# Side-chain replacements in a minibinder against an ArsR/SmtB transcription factor

The starting design was an 87-residue helical minibinder that lay mainly against the C-terminal helical region of its target, a bacterial ArsR/SmtB family transcription factor.

Target: MGLSSAGLAQIDFAEAAGSLAALGHPVRLQLLQAIYEGTSTVAELGKDERFGTSGQIYHHVHALVGAGWLESARRGHWRVPAQRVVPLLTLVLIGTH

Starting design: SDVDRMSREELREELARLFRAFQELAAEEAAERALDEGGSEAEAREAARRARPYSREEIEAMVEGYMRNMSESLLRRLIRLLRRSLQ

Co-folded model of the target and the binder:
Amino acid sequence: MGLSSAGLAQIDFAEAAGSLAALGHPVRLQLLQAIYEGTSTVAELGKDERFGTSGQIYHHVHALVGAGWLESARRGHWRVPAQRVVPLLTLVLIGTH
Amino acid sequence: SDVDRMSREELREELARLFRAFQELAAEEAAERALDEGGSEAEAREAARRARPYSREEIEAMVEGYMRNMSESLLRRLIRLLRRSLQ
């Protein structure tokens, strides 16, 4: 950490476990990619056989919301919060190289 | 694309611009959420302010970290992905 202050210097790495663990699932990463690329509803996602049933998609969406990687943009529409886009893409790029 | 032709300095400048753009988008989303939850305009402005945690200097320092720790190929990929998200 190149910039230090009392608040910024105090990071418990274990606090990241839940949010990072939610991403350790291939289907969830594919679903995040689809949402990031503009497919924002469960009905639209359900047209892709990779994602399973509506119930399975809802399960993945719930896990990603609880971990902070998705949020409701408006009724029935999901997005990656703008605050999480740079971190998400950084993690994906590190993980694929 | 023009990202393929960017010099190292142009990559640094563009990444900094994108980091600032996503911080501004996060501020807009925070204000939107505050208003949707019944907050006042003042509460929305405060939510937006809290969603901008990084100064310009801190963003530049973060970008320098990316420049040191990612290959130019990865930096170009990151920039292309971030730009696509803003379209």

Binder helix 1 ran from target Val86 and Ala82 to the charged strand residues Glu71 and Arg79. Helix 4 covered target Leu89, Leu93 and Tyr36, while helix 3 reached Thr90. All structures and outcomes here were computed rather than measured. Each design was built from and compared with the parent sequence, the best one up to that point.

## R77M + L78A + R84K

In helix 4, Arg77 touched target Leu93 and His97, Leu78 touched Leu89 and Leu93, and Arg84 touched Glu37. The design was predicted to bind far worse, with no reliable placement. Shortening Leu78 probably removed hydrophobic packing, though that replacement was not isolated.

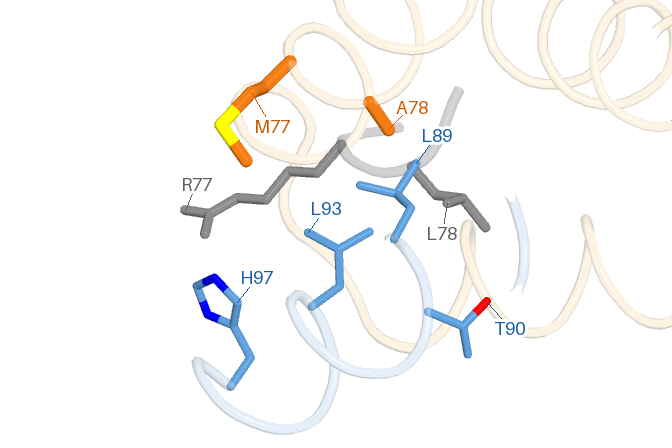
L78A and R77M (old side chains gray, new orange) near target Leu89, Thr90, Leu93 and His97 (blue). Dashes in these pictures mark polar contacts in a single prediction; the description keeps to bonds found in a majority of the models.

## F22W + M70Y + L81F

Phe22 rested on target Val85 and Val86, and loop residue Met70 had no steady partner. Leu81 lay against target Leu89 and Leu93, with a backbone hydrogen bond to Tyr36. The combination underperformed badly in silico. No convincing complex emerged, perhaps because the larger rings crowded the interface.

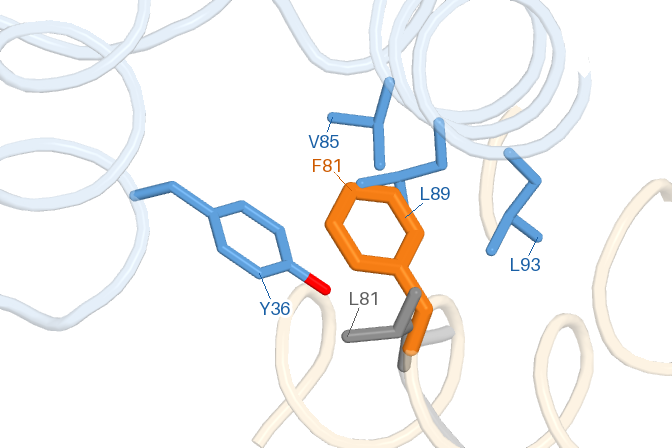
L81F overlaid on the parent's pose, with target Tyr36, Val85, Leu89 and Leu93.

## L81E

Leu81, the neighbor of target Leu89 and Leu93, was now replaced alone. The modelled interaction got much weaker, and the binder's position became uncertain. Burying a carboxylate against leucines likely cost hydration without supplying a countercharge.

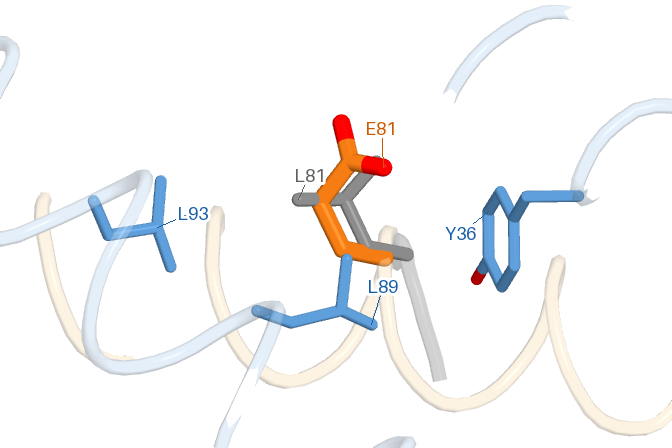
L81E overlaid on the parent's pose, with target Tyr36, Leu89 and Leu93.

## P53L + E58Q

Loop residue Pro53 made no lasting contact, and Glu58 in helix 3 grazed target Leu3. The pair was predicted to be helpful and was carried forward. Leu53 reached target Gln83, Gln58 met target Met1, and binder Ala51 gained a backbone hydrogen bond to Gln83. Removing proline may have let the loop settle, but either replacement could have been responsible.

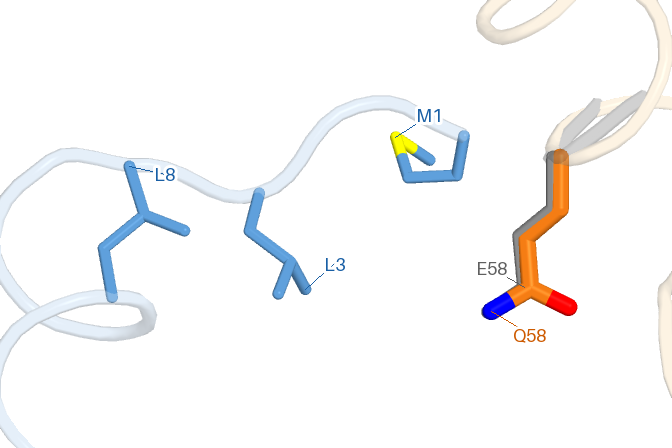
E58Q near target Met1, Leu3 and Leu8.

## E32Q + A51V + L78G

Glu32 only brushed target Arg79, Ala51 bonded to Gln83, and Leu78 covered Leu89 and Leu93. These replacements were expected to hurt severely, and they left no well-defined complex. Glycine was the likeliest culprit, since it both removes packing and destabilizes helices.

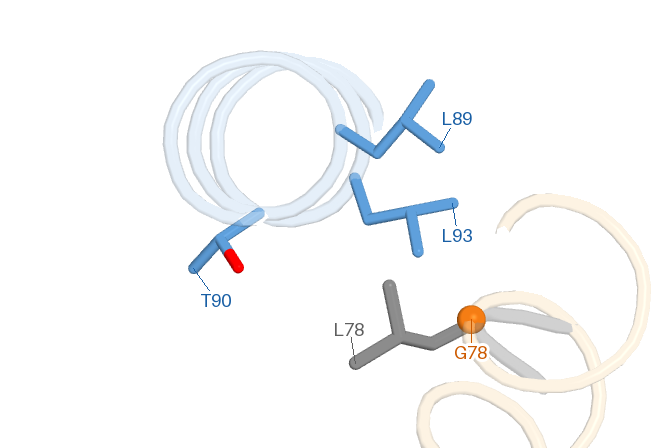
L78G overlaid on the parent's pose, with target Leu89, Thr90 and Leu93.

## F19W + F22M + E29M

In helix 1, both phenylalanines touched target Val86, while Glu29 formed a salt bridge with Arg79 and a hydrogen bond to the Ala82 backbone. Predicted binding was far worse, without a dependable arrangement. Methionine could make neither of Glu29's polar bonds, a plausible cause alongside the altered aromatics.

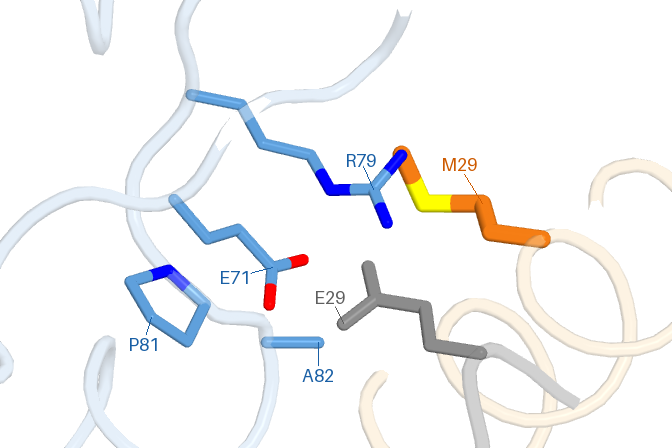
E29M near target Glu71, Arg79, Pro81 and Ala82.

## A51R

Ala51, in helix 2, held target Gln83 through a backbone hydrogen bond. Arginine was predicted to be harmful. It leaned on Gln83, but the bond disappeared, as did the contacts of binder Leu53 with Gln83 and binder Leu78 with target Leu89. The long side chain may have nudged the binder out of position.

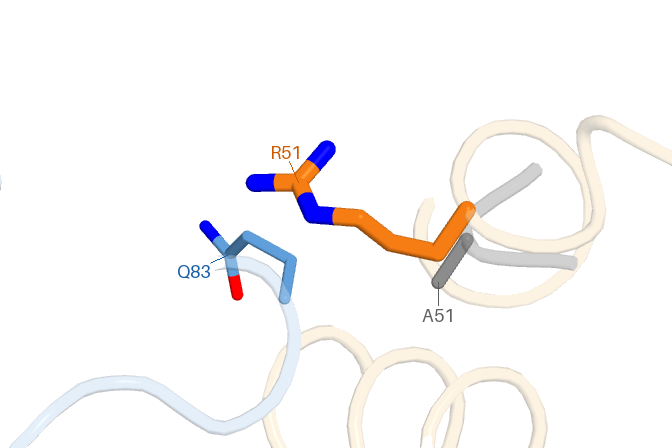
A51R beside target Gln83.

## F22Y + L82F

Phe22 contacted target Val85 and Val86, and Leu82 contacted Val86 and Leu89. The modelled interaction weakened sharply, and the binder could not be placed with confidence. Both side chains grew around the same valine, which suggested crowding.

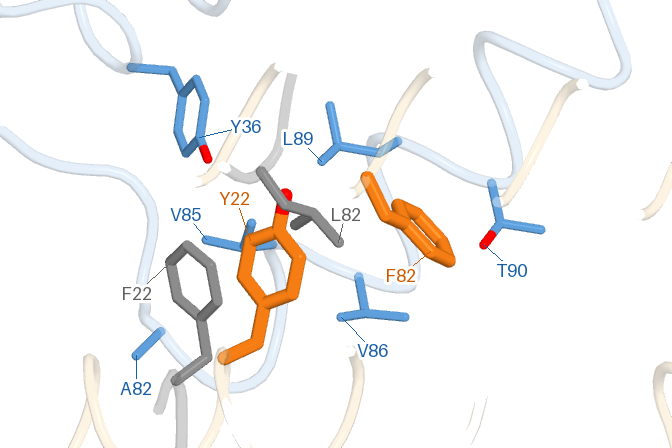
L82F and F22Y near target Ala82, Val85, Val86 and Leu89.

## F22N

The ring lying on target Val85 and Val86 gave way to a small amide. This design outperformed the parent sequence in silico and took its place. Asn22 hydrogen-bonded to the backbone of target Ala82, and binder Leu74 gained target Leu93. The new bond apparently outweighed lost packing, which included that of binder Leu53, Leu81 and Leu82 against target Gln83, Tyr36 and Val86, respectively.

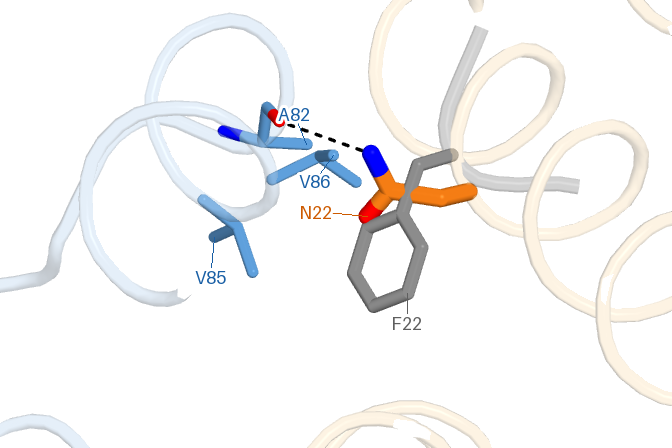
F22N near target Ala82, Val85 and Val86.

## S85T

Ser85, late in helix 4, sat against target Tyr36. Threonine was predicted to be harmless but no better, so serine stayed. Thr85 kept the contact and added a hydrogen bond to Tyr36, while binder Asn22 settled against target Ala82. These additions did not explain the unchanged outcome.

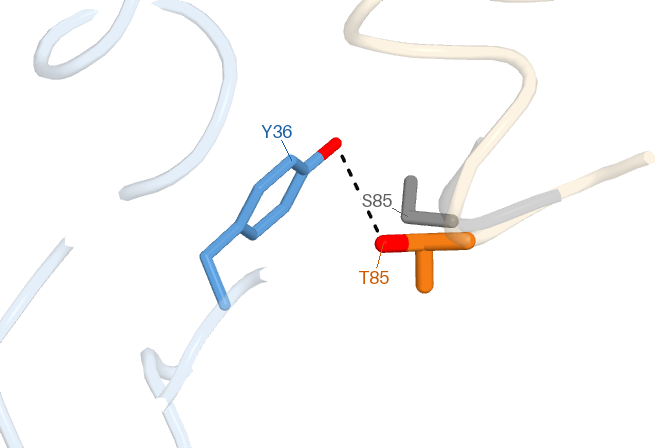
S85T beside target Tyr36.

## N22F + L53S + L81F

Asn22 bonded to target Ala82, Leu53 skimmed Gln83, and Leu81 lay on Leu89 and Leu93. The design fell far below the parent sequence in silico and had no clear binding position. Restoring Phe22 undid an earlier gain, and Phe81 may have fitted poorly, although it was never tested alone.

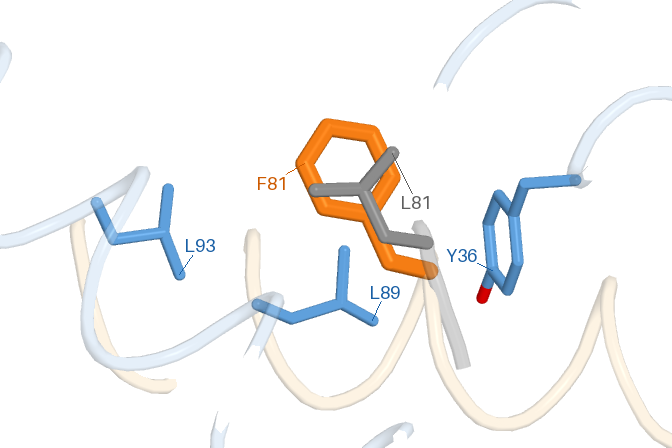
L81F near target Tyr36, Leu89 and Leu93.

## N22M

Methionine replaced the amide bonded to the backbone of target Ala82. The design was predicted to bind worse. Met22 nestled against target Ala82, Val85 and Val86, and binder Leu82 regained Val86, but the hydrogen bond was gone. As with phenylalanine, nonpolar contact here seemed worth less than that bond.

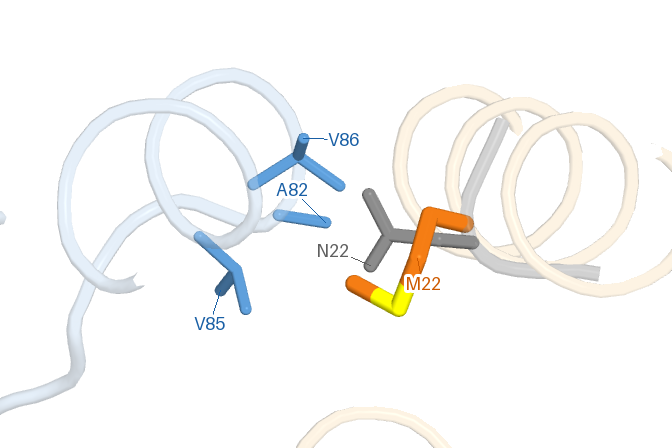
N22M near target Ala82, Val85 and Val86.

## R33K + L74I + R77E

Arg33 formed a salt bridge with target Glu71, close to the like-charged Arg79. Leu74 and Arg77 both touched target Leu93 and His97, with Arg77 hydrogen-bonding to the histidine. The modelled interaction got stronger, and all three replacements were kept.

Lys33 and Ile74 retained their predecessors' partners, Glu77 kept only Leu93, and binder Met70 moved from target Leu93 to Ile94. Subtle repacking may have helped, but the contacts offered no clear explanation and singled out no replacement.

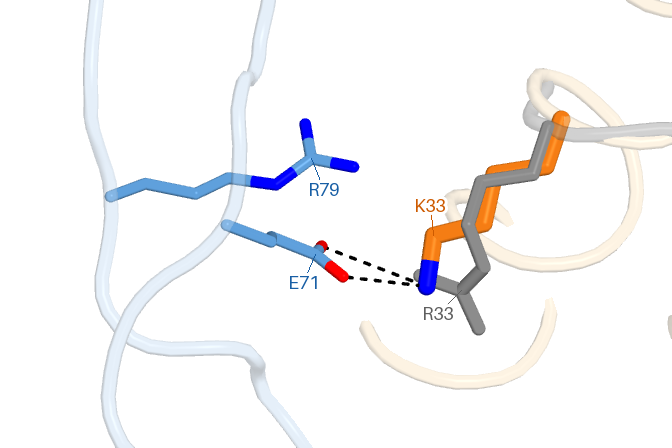
R33K near target Glu71 and Arg79.

## N22A + I74E + S85A

Asn22 bonded to target Ala82, Ile74 covered Leu93 and His97, and Ser85 met Tyr36. Together the replacements were predicted to be very harmful, giving no trustworthy complex. Losing the amide's bond and putting a charge beside Leu93 could both have contributed.

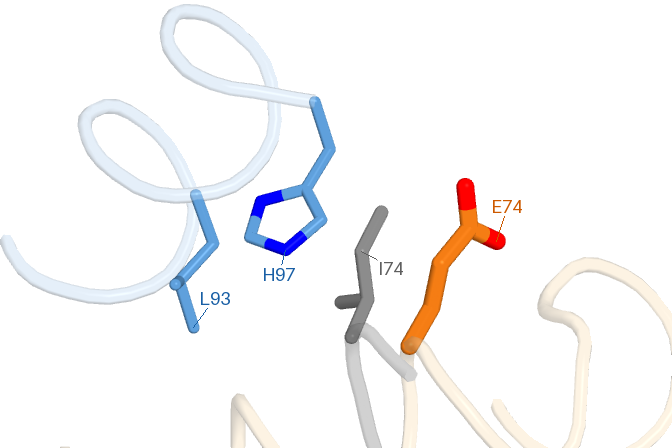
I74E overlaid on the parent's pose, with target Leu93 and His97.

## Y66L + L82Q

Tyr66 in helix 3 touched and hydrogen-bonded to target Thr90, and Leu82 rested on Leu89. This pair was expected to hurt greatly, and no settled arrangement appeared. It probably suffered from losing the tyrosine hydroxyl, from placing an amide on a hydrophobic surface, or both.

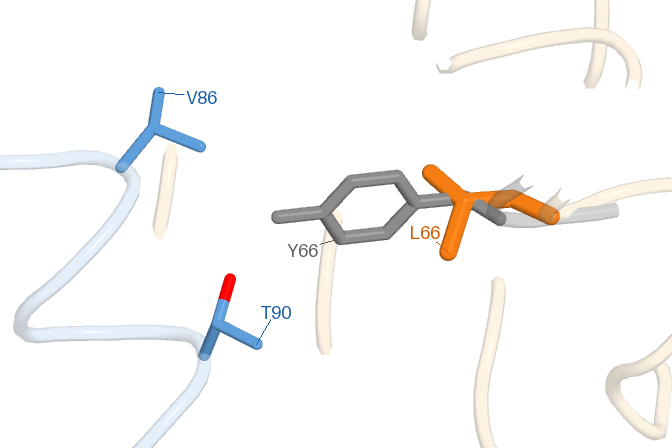
Y66L overlaid on the parent's pose, with target Val86 and Thr90.

## S73H + L82K

In helix 4, Ser73 scarcely reached target His97, whereas Leu82 lay against Leu89. The design was predicted to bind much worse, with its orientation unresolved. A lysine charge on the hydrophobic patch seemed a likelier cause than the peripheral histidine.

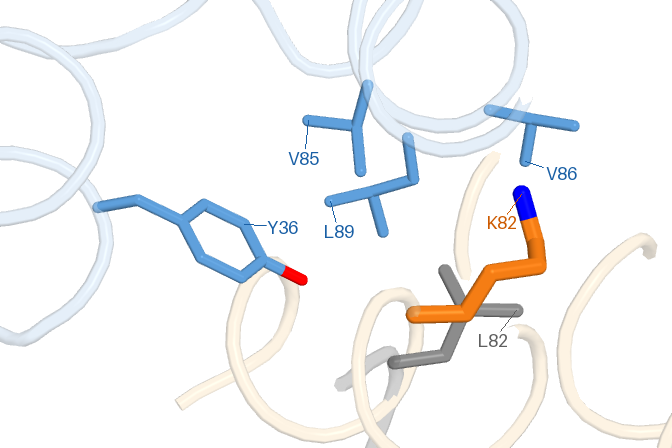
L82K overlaid on the parent's pose, with target Tyr36, Val85, Val86 and Leu89.

## The final design and what the target wants

The best design carried F22N + R33K + P53L + E58Q + L74I + R77E. It was predicted to bind far better than the starting design, with a confidently modelled interface.

Final design: SDVDRMSREELREELARLFRANQELAAEEAAEKALDEGGSEAEAREAARRARLYSREQIEAMVEGYMRNMSESILRELIRLLRRSLQ

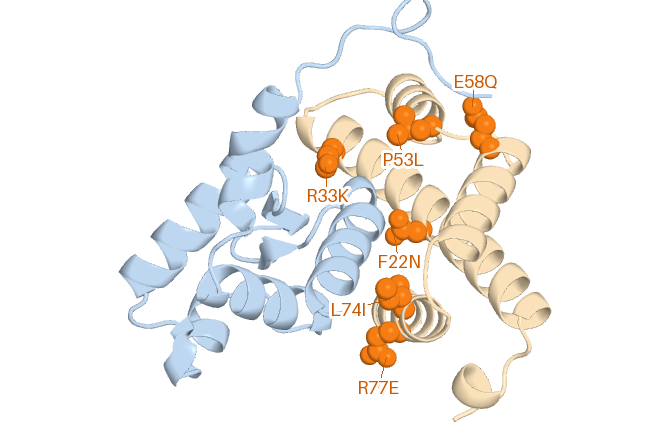
The final complex, with the target pale blue, the binder pale orange and side chains that differ from the start as orange spheres.

The predictions favored aliphatic cover for target Leu89 and Leu93, supplied by binder Leu78, Leu81 and Leu82 and by leucine or isoleucine at position 74. Binder Phe19 covered target Val86, and Leu25 and Ala26 covered Ala82. At binder position 22, an asparagine bonding to the target backbone did better than phenylalanine or methionine.

Polar contacts surrounded this core, though most were not tested individually. Binder Glu29 and Glu32 paired with target Arg79, Lys33 with target Glu71, and Arg84 with target Glu37. Binder Tyr66 bonded to target Thr90 and the small Ala51 to target Gln83, while serine or threonine at position 85 suited target Tyr36.

The predictions most directly disfavored glutamate at binder position 81 and arginine at 51. Less certainly, the combined replacements argued against shrinking Leu78, putting aromatic rings at 81 or 82, and making position 82 polar or charged.